# Nanobody mutations against an HPF/RaiA family protein

The target was an HPF/RaiA family ribosome-associated protein from a Candidatus Woesearchaeota archaeon.

Target sequence: MDTIQYVGTDKLSADELTVAKAVCSSYYGKLEREVKKITQLIVHIKPQSKGGNRKRYQVIARLHTPRKIFESDVLEWDLSKAVHTALEDIKKEIQHRCHTDGNKC

Starting nanobody, numbered sequentially along the chain: EVQLQASGGGLVQAGGSLRLSCAASRSISGAMALGWYRQAPGKQRELVASIYLFGETDYPDSVKGRFAISRDNAENTVYLQMNSLKPEDTAVYYCNTMYSPDRTFWGQGTQVTVSS

Computed backbone of the complex, before any changes:
Amino acid sequence: MDTIQYVGTDKLSADELTVAKAVCSSYYGKLEREVKKITQLIVHIKPQSKGGNRKRYQVIARLHTPRKIFESDVLEWDLSKAVHTALEDIKKEIQHRCHTDGNKC
Amino acid sequence: EVQLQASGGGLVQAGGSLRLSCAASRSISGAMALGWYRQAPGKQRELVASIYLFGETDYPDSVKGRFAISRDNAENTVYLQMNSLKPEDTAVYYCNTMYSPDRTFWGQGTQVTVSS
Repeated sequence: MDTIQYVGTDKLSADELTVAKAVCSSYYGKLEREVKKITQLIVHIKPQSKGGNRKRYQVIARLHTPRKIFESDVLEWDLSKAVHTALEDIKKEIQHRCHTDGNKC
Repeated sequence: EVQLQASGGGLVQAGGSLRLSCAASRSISGAMALGWYRQAPGKQRELVASIYLFGETDYPDSVKGRFAISRDNAENTVYLQMNSLKPEDTAVYYCNTMYSPDRTFWGQGTQVTVSS
């Protein structure tokens, strides 16, 4: 999918990357319904080692449209939840900023 | 509970081709990811192909350009076309379906053996 760019994925296992891409691909259609056109979705995934064998994930998502850029920044212990929440936050921002008078961005 | 049946393995000479099939007992149209994995003796299981909901595919460099994953939602079947096979492709091949991160189902393996 040429419109989703993943950044920082060299630090993820193959399984982690598959989960992240599966969730992003599944959610992408929901974002498409909120705007007239998506020019790029950039998903930056930053795993963070915490003492013991625990990992926490920062996910920064940036949605580019011809008119506006929407961004989210999420920190979660569960990778799938981090990715999902980052995209959900973008959708909420679009709804808040773009749909107030019946217009889409 | 989803049953997956992988088939199509066998013995093939290097340079040859095989097509693996993985038939699902339930619809795969809603699966967020479908994948093929392989495990050679003494090695960890590794991803060899994945396909996502909108048709994007991923392959490791070791098989890119030689392997192709596809899905047939009407037949509830995922395929792996393997071309230009090498002895190092010898492994048991497994398919899976991911309906959510917590709902992933695995098939039984099918043996692929590539002779030199």

Nothing was tested at the bench; all structures and effects on binding are a model's predictions.

1. The first mutant combined A33T in CDR1 with Y52K in CDR2 and was predicted to bind far worse than the starting design. Binder Y52 had packed against T18, K21 and A22 on a target helix, while A33 only grazed T18 and A22. The mutant could not be placed reliably on the target. Trading an aromatic ring for a positive charge beside target K21 may have been costly, but the two mutations were not separated.

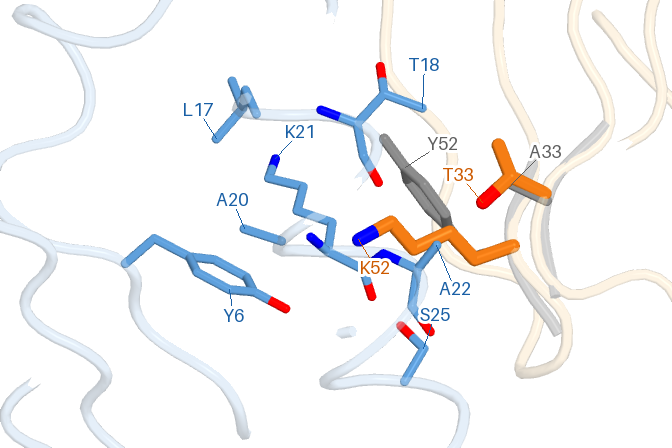
Y52K and A33T overlaid on the earlier pose near target T18, K21 and A22, with old side chains in gray, new ones in orange and target residues in blue. These views use one predicted model apiece and draw its polar contacts as dashes; the text counts only contacts that most of the models share.

2. Y52L was paired with M98F in CDR3, and the mutant was far less likely to bind, by the model. No dependable complex emerged. Leucine offered less surface than tyrosine for covering target T18, K21 and A22, and phenylalanine put a rigid ring where binder M98 had lightly brushed target T18, V19 and A22. Either could have disturbed the fit.

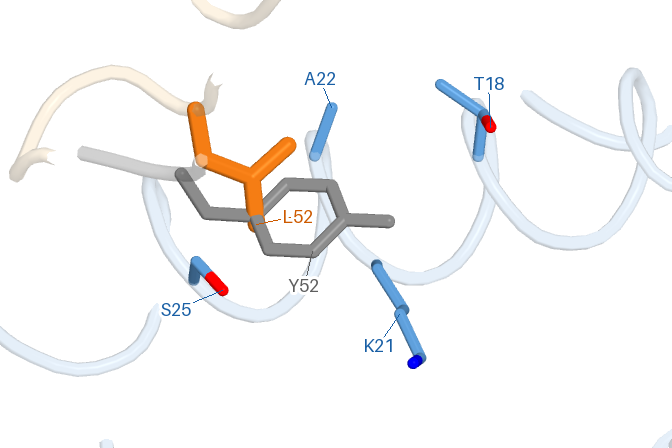
Y52L beside target T18, K21, A22 and S25.

3. Y52L alone was predicted to be strongly deleterious. The leucine still packed on target K21 and A22 but missed T18, and binder D58 stopped packing on K21. New contacts did not compensate: binder Y37 met target D15, and binder P101 gained a backbone hydrogen bond to target S80 and packing on H84. Hydrophobicity alone was apparently not enough at position 52.

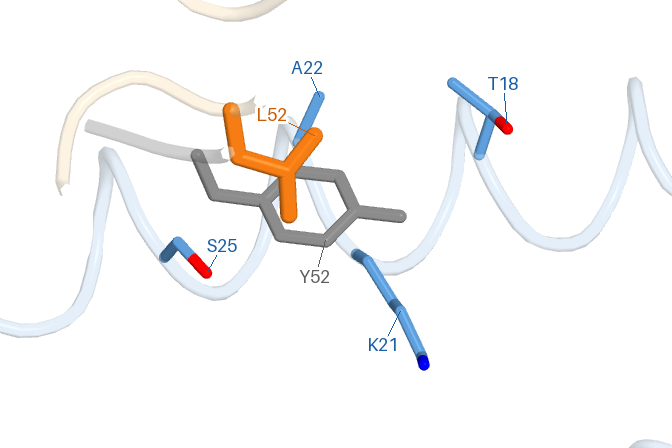
Y52L as a single mutation, with target T18, K21, A22 and S25.

4. With Y52N and E56D, both in CDR2, the nanobody was expected to be a much weaker binder. The model settled on no clear binding mode. Asparagine removed the ring, and aspartate shortened the acidic side chain that had formed a salt bridge with target K21. Keeping the negative charge did not rescue this pair, though E56D was not assessed alone.

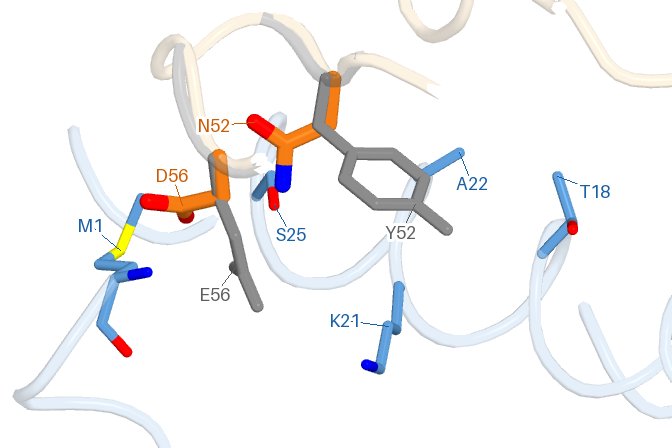
Y52N and E56D superimposed on the earlier pose, near target T18, K21 and A22.

5. The CDR2 pair F54Y and E56G was predicted to be roughly neutral, and the starting design remained the running best. Binder F54 had packed on target M1; the tyrosine instead packed on target G29 and made a backbone hydrogen bond to S25. Glycine gave up the salt bridge to target K21 and kept no steady contact. That bridge may have been dispensable, or gains at position 54 may have offset its loss.

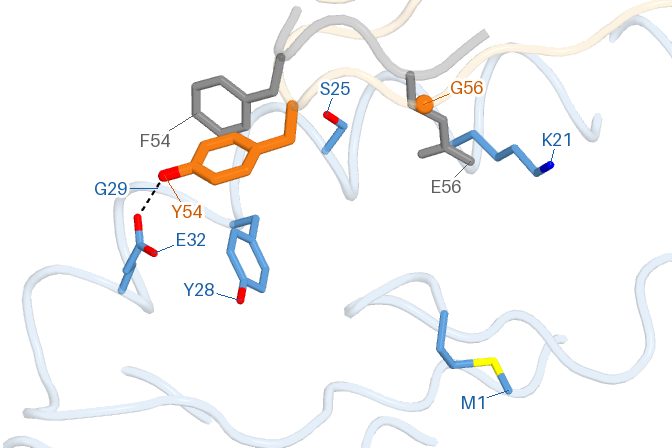
F54Y and E56G with target M1, K21, S25 and G29.

6. The single CDR3 mutation M98S made binding much less likely, by the model. The methionine had made only slight contact with target T18, V19 and A22, yet the serine mutant had no trustworthy pose. Such light contacts did not explain so large an effect. Methionine may have filled space at the interface or supported the binder's own loops.

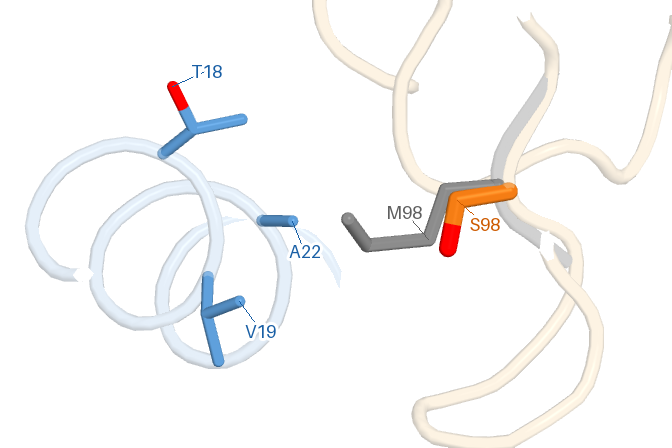
M98S laid onto the earlier pose, facing target T18, V19 and A22.

7. M32W, in CDR1, was far inferior to the running best by the score. Binder M32 had lain against target A22, V23 and S26, a patch of small side chains on the helix. With tryptophan, the placement of the nanobody became uncertain. A flexible methionine could presumably follow this surface in a way that a broad, rigid indole could not.

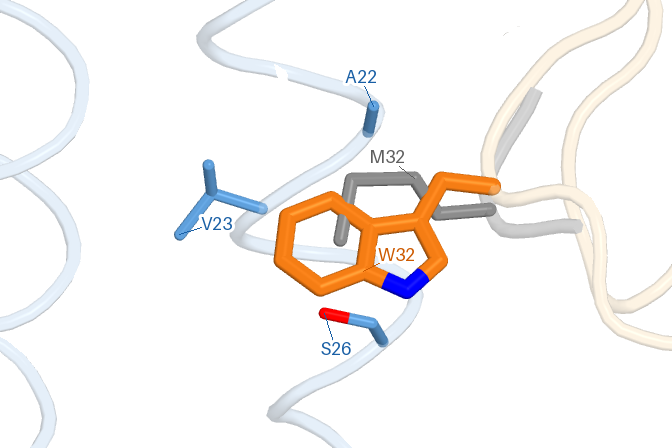
M32W beside target A22, V23 and S26.

8. The mutant carrying M32V and F54M was predicted to bind worse. Valine kept target A22 and S26 but fell short of V23. Methionine at position 54 left target M1 for T3, I4, S25 and Y28, and both it and binder L53 made backbone hydrogen bonds to target S25. The broader CDR2 contact brought no net gain, perhaps because the shorter residue 32 covered less of the helix, though neither mutation was isolated.

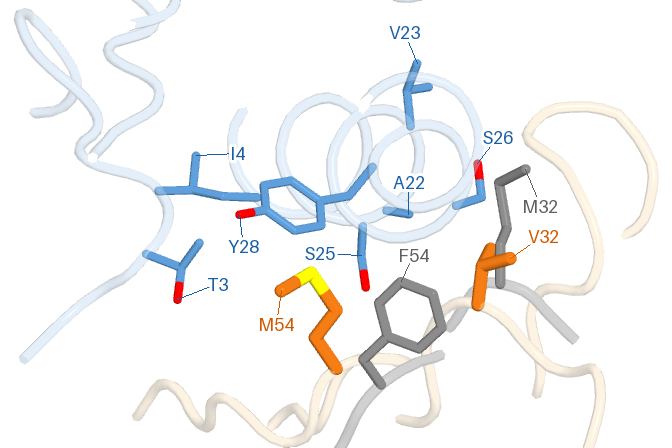
F54M and M32V with target T3, I4, A22, V23, S25, S26 and Y28.

9. E56K reversed a charge in CDR2 and was expected to give a far weaker binder. The salt bridge to target K21 disappeared, and the new lysine only skimmed target D2. Because glycine had been tolerated here alongside F54Y, the lost bridge may not have been the whole cause. Placing a positive charge near K21 probably added a penalty of its own.

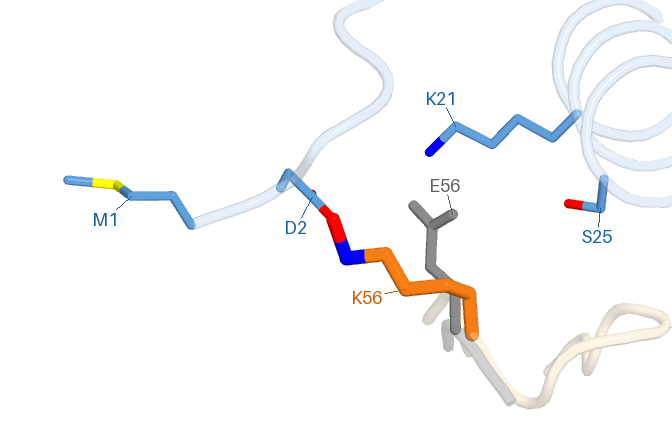
E56K with target M1, D2, K21 and S25.

10. For Y52D on its own, the model predicted much worse binding. It found no convincing arrangement of the two proteins. An aspartate might in principle have paired with target K21, but it was short, costly to bury and unable to replace the ring's packing across target T18, K21 and A22.

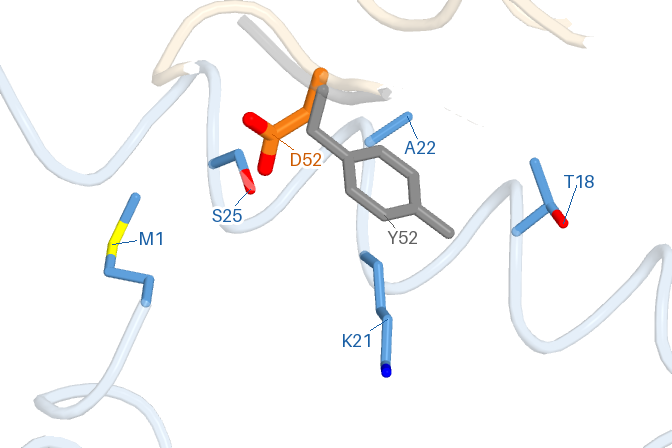
Y52D overlaid on the earlier pose, near target T18, K21 and A22.

11. Two CDR2 serines, Y52S and F54S, were together predicted to be highly deleterious. The complex could not be modelled with confidence. The pair removed both the ring lying on the target helix and the ring touching target M1, leaving small polar groups with little surface to bury. The separate cost of F54S remained unknown.

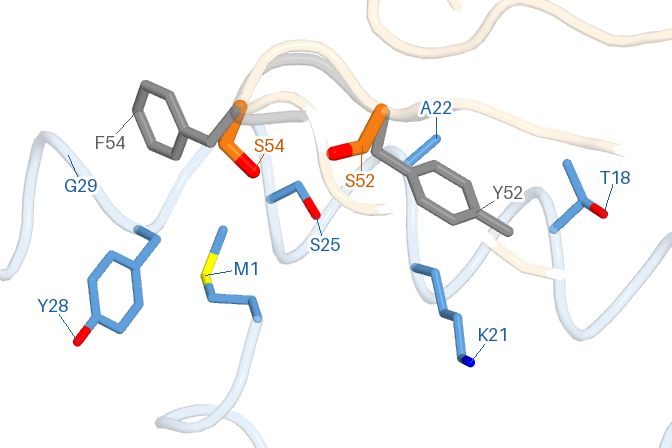
Y52S and F54S placed on the earlier pose, with target M1, T18, K21, A22 and S25.

12. The Y52E mutant was far less likely to bind than the running best, by the model. It too lacked a reliable pose. Glutamate reached farther than aspartate, but the extra length did not help. With binder E56 and D58 already paired to target K21, position 52 seemed to be needed for packing rather than for another negative charge.

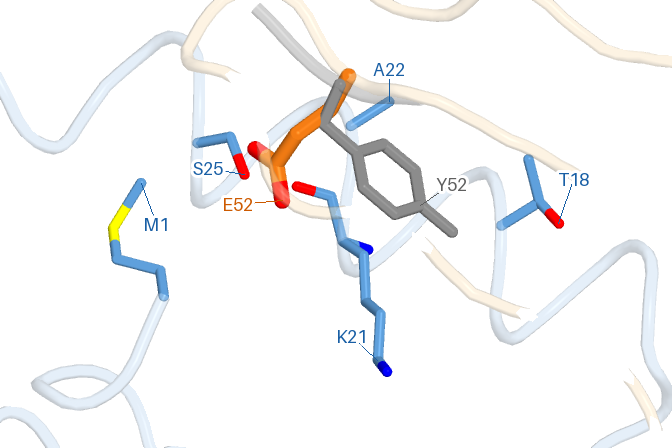
Y52E superimposed on the earlier pose, beside target T18, K21 and A22.

13. Y52D returned together with its CDR2 neighbour L53G, and the mutant was expected to be a much weaker binder. No well-defined complex was obtained. Glycine removed a leucine that had just grazed target S25 and S26, and probably loosened the loop. Since Y52D alone had already been strongly unfavorable, this said little about position 53.

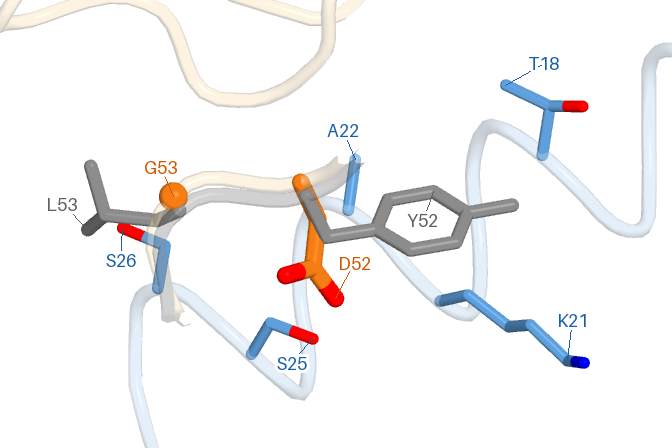
Y52D and L53G laid onto the earlier pose, with target T18, K21, A22, S25 and S26.

14. L34A in CDR1 and L53I in CDR2 were jointly predicted to be beneficial, and this mutant became the running best. Isoleucine packed on target S25, which leucine had only brushed, and binder S50 gained a hydrogen bond to target T18. Residue 34 had no steady target contact before or after, so any effect there was probably indirect. The β-branched isoleucine may have seated CDR2 more closely on the helix, but the gain could not be assigned to either mutation.

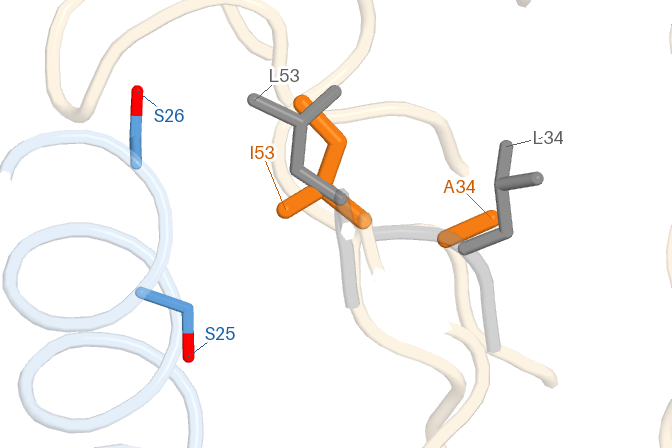
L53I and L34A, with target S25 and S26.

15. F54L, added to L34A and L53I, was predicted to bind better and was carried forward in the new running best. Phenylalanine had packed on M1 at the target's N-terminus, whereas leucine packed on target S25 and Y28. As the only change, it accounted for the improvement. A compact aliphatic side chain seemed to suit this part of the helix, which may also have been a steadier partner than the end of the chain.

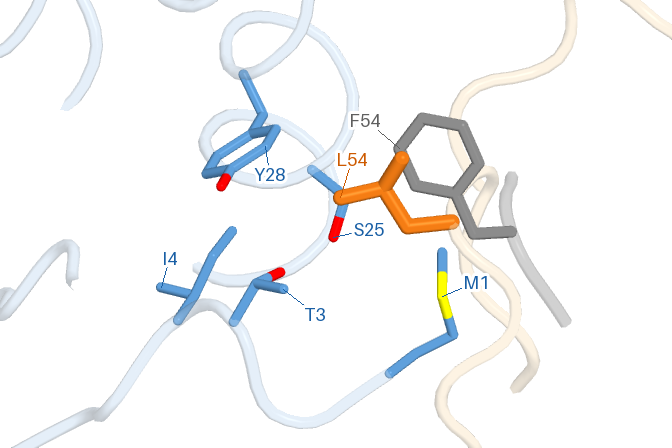
F54L with target M1, T3, I4, S25 and Y28.

16. Introducing S50R and L54K into CDR2 gave a mutant far inferior to the running best by the score. Arginine kept the hydrogen bond to target T18 and also packed on it. Lysine lost target Y28 but packed on S25, made a backbone hydrogen bond to it and formed a salt bridge with target E32. Elsewhere, binder M32 lost target V23, Y52 lost T18, and E56 exchanged its salt bridge with K21 for a hydrogen bond to S25. The two long cationic side chains appeared to shift the interface, gaining polar contacts at the expense of central ones.

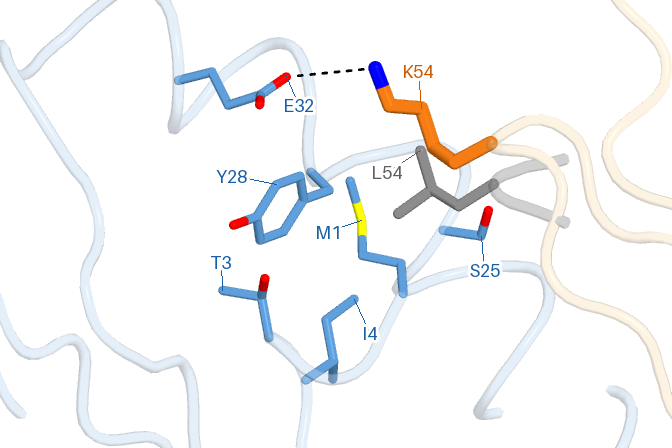
L54K with target S25, Y28 and E32.

17. The combination of M32A and L54N was predicted to bind worse than the running best. Alanine retained only target A22, giving up V23 and S26, while asparagine held target S25 but lost Y28. The nanobody still docked, but with less nonpolar surface against the helix at both positions. Either loss could have contributed.

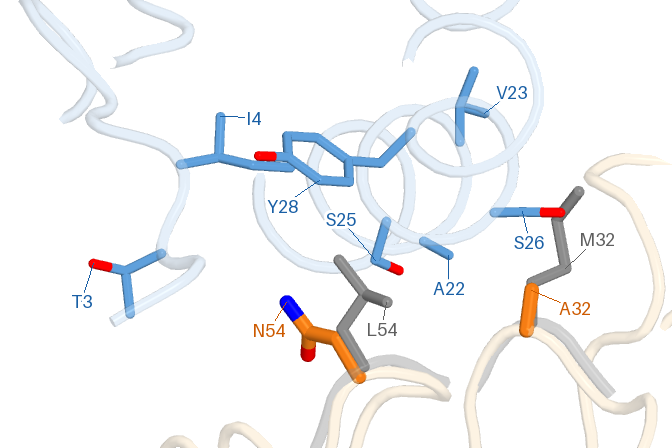
M32A and L54N with target A22, V23, S25, S26 and Y28.

18. Y52W with E56R was expected to make a far weaker binder. The model could not position this mutant with any certainty. Tryptophan preserved aromatic character but enlarged the ring, and arginine replaced a glutamate that had both packed on and paired with target K21. Given the result for E56K, the charge reversal might have been sufficient, leaving the effect of tryptophan unresolved.

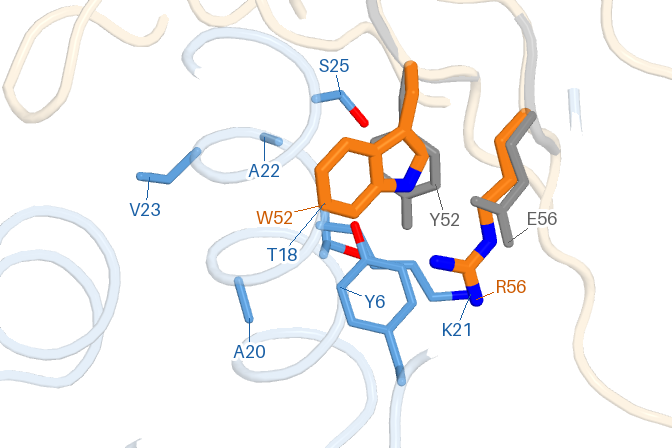
Y52W and E56R overlaid on the earlier pose, near target T18, K21 and A22.

19. D58R, in CDR2, was predicted to be severely deleterious. Binder D58 had packed on target K21 and formed a salt bridge with it, and the arginine mutant yielded no credible pose. As at position 56, a positive side chain near K21 probably turned attraction into repulsion, and arginine's bulk may have added to the cost.

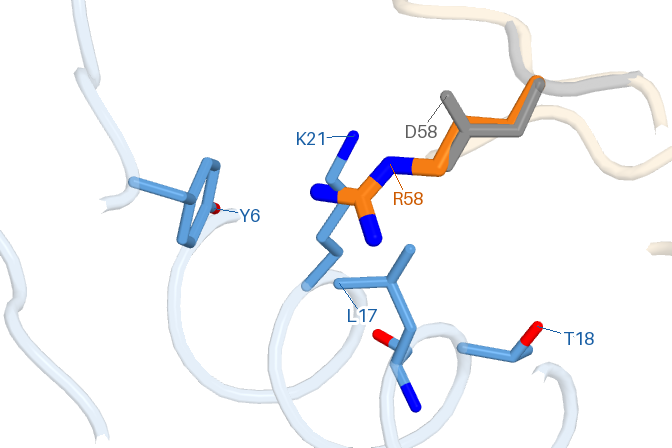
D58R placed on the earlier pose, with target Y6, L17, T18 and K21.

The overall best design was mutant 15, carrying L34A, L53I and F54L. It was predicted to bind far better than the starting nanobody, and its interface was modelled with confidence.

Final sequence: EVQLQASGGGLVQAGGSLRLSCAASRSISGAMAAGWYRQAPGKQRELVASIYILGETDYPDSVKGRFAISRDNAENTVYLQMNSLKPEDTAVYYCNTMYSPDRTFWGQGTQVTVSS

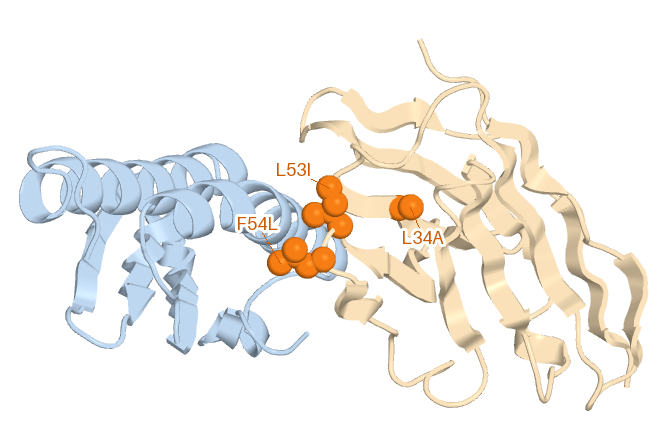
The whole final complex, with the target in pale blue, the binder in pale orange and the side chains that differ from the start as orange spheres.

For this target, the predictions favored a binder that covered the helical face from A14 to Y28, mainly with CDR2. At the centre they favored tyrosine at binder position 52, lying across target T18, K21 and A22; every mutant that replaced it was predicted to bind far worse. Acidic residues at binder positions 56 and 58 complemented target K21, although position 56 tolerated glycine in the company of F54Y.

Around this centre, the preferred side chains were medium-sized and nonpolar: methionine at binder position 32 for target A22, V23 and S26, isoleucine at 53 (introduced with alanine at 34) for S25, and leucine at 54 for S25 and Y28. Methionine was also worth keeping at 98, despite its light contact. Binder S50 supplied a hydrogen bond to target T18, framework residue L47 packed on target A14, and P101 in CDR3 packed on target V23 and S80.

The predictions argued against positive charges near target K21, a bulky ring at binder position 32 and a small polar residue at 98. Shortening residue 32 also looked unfavorable, though it was only tried alongside other mutations. New contacts at the edges did not make up for lost packing on the helix.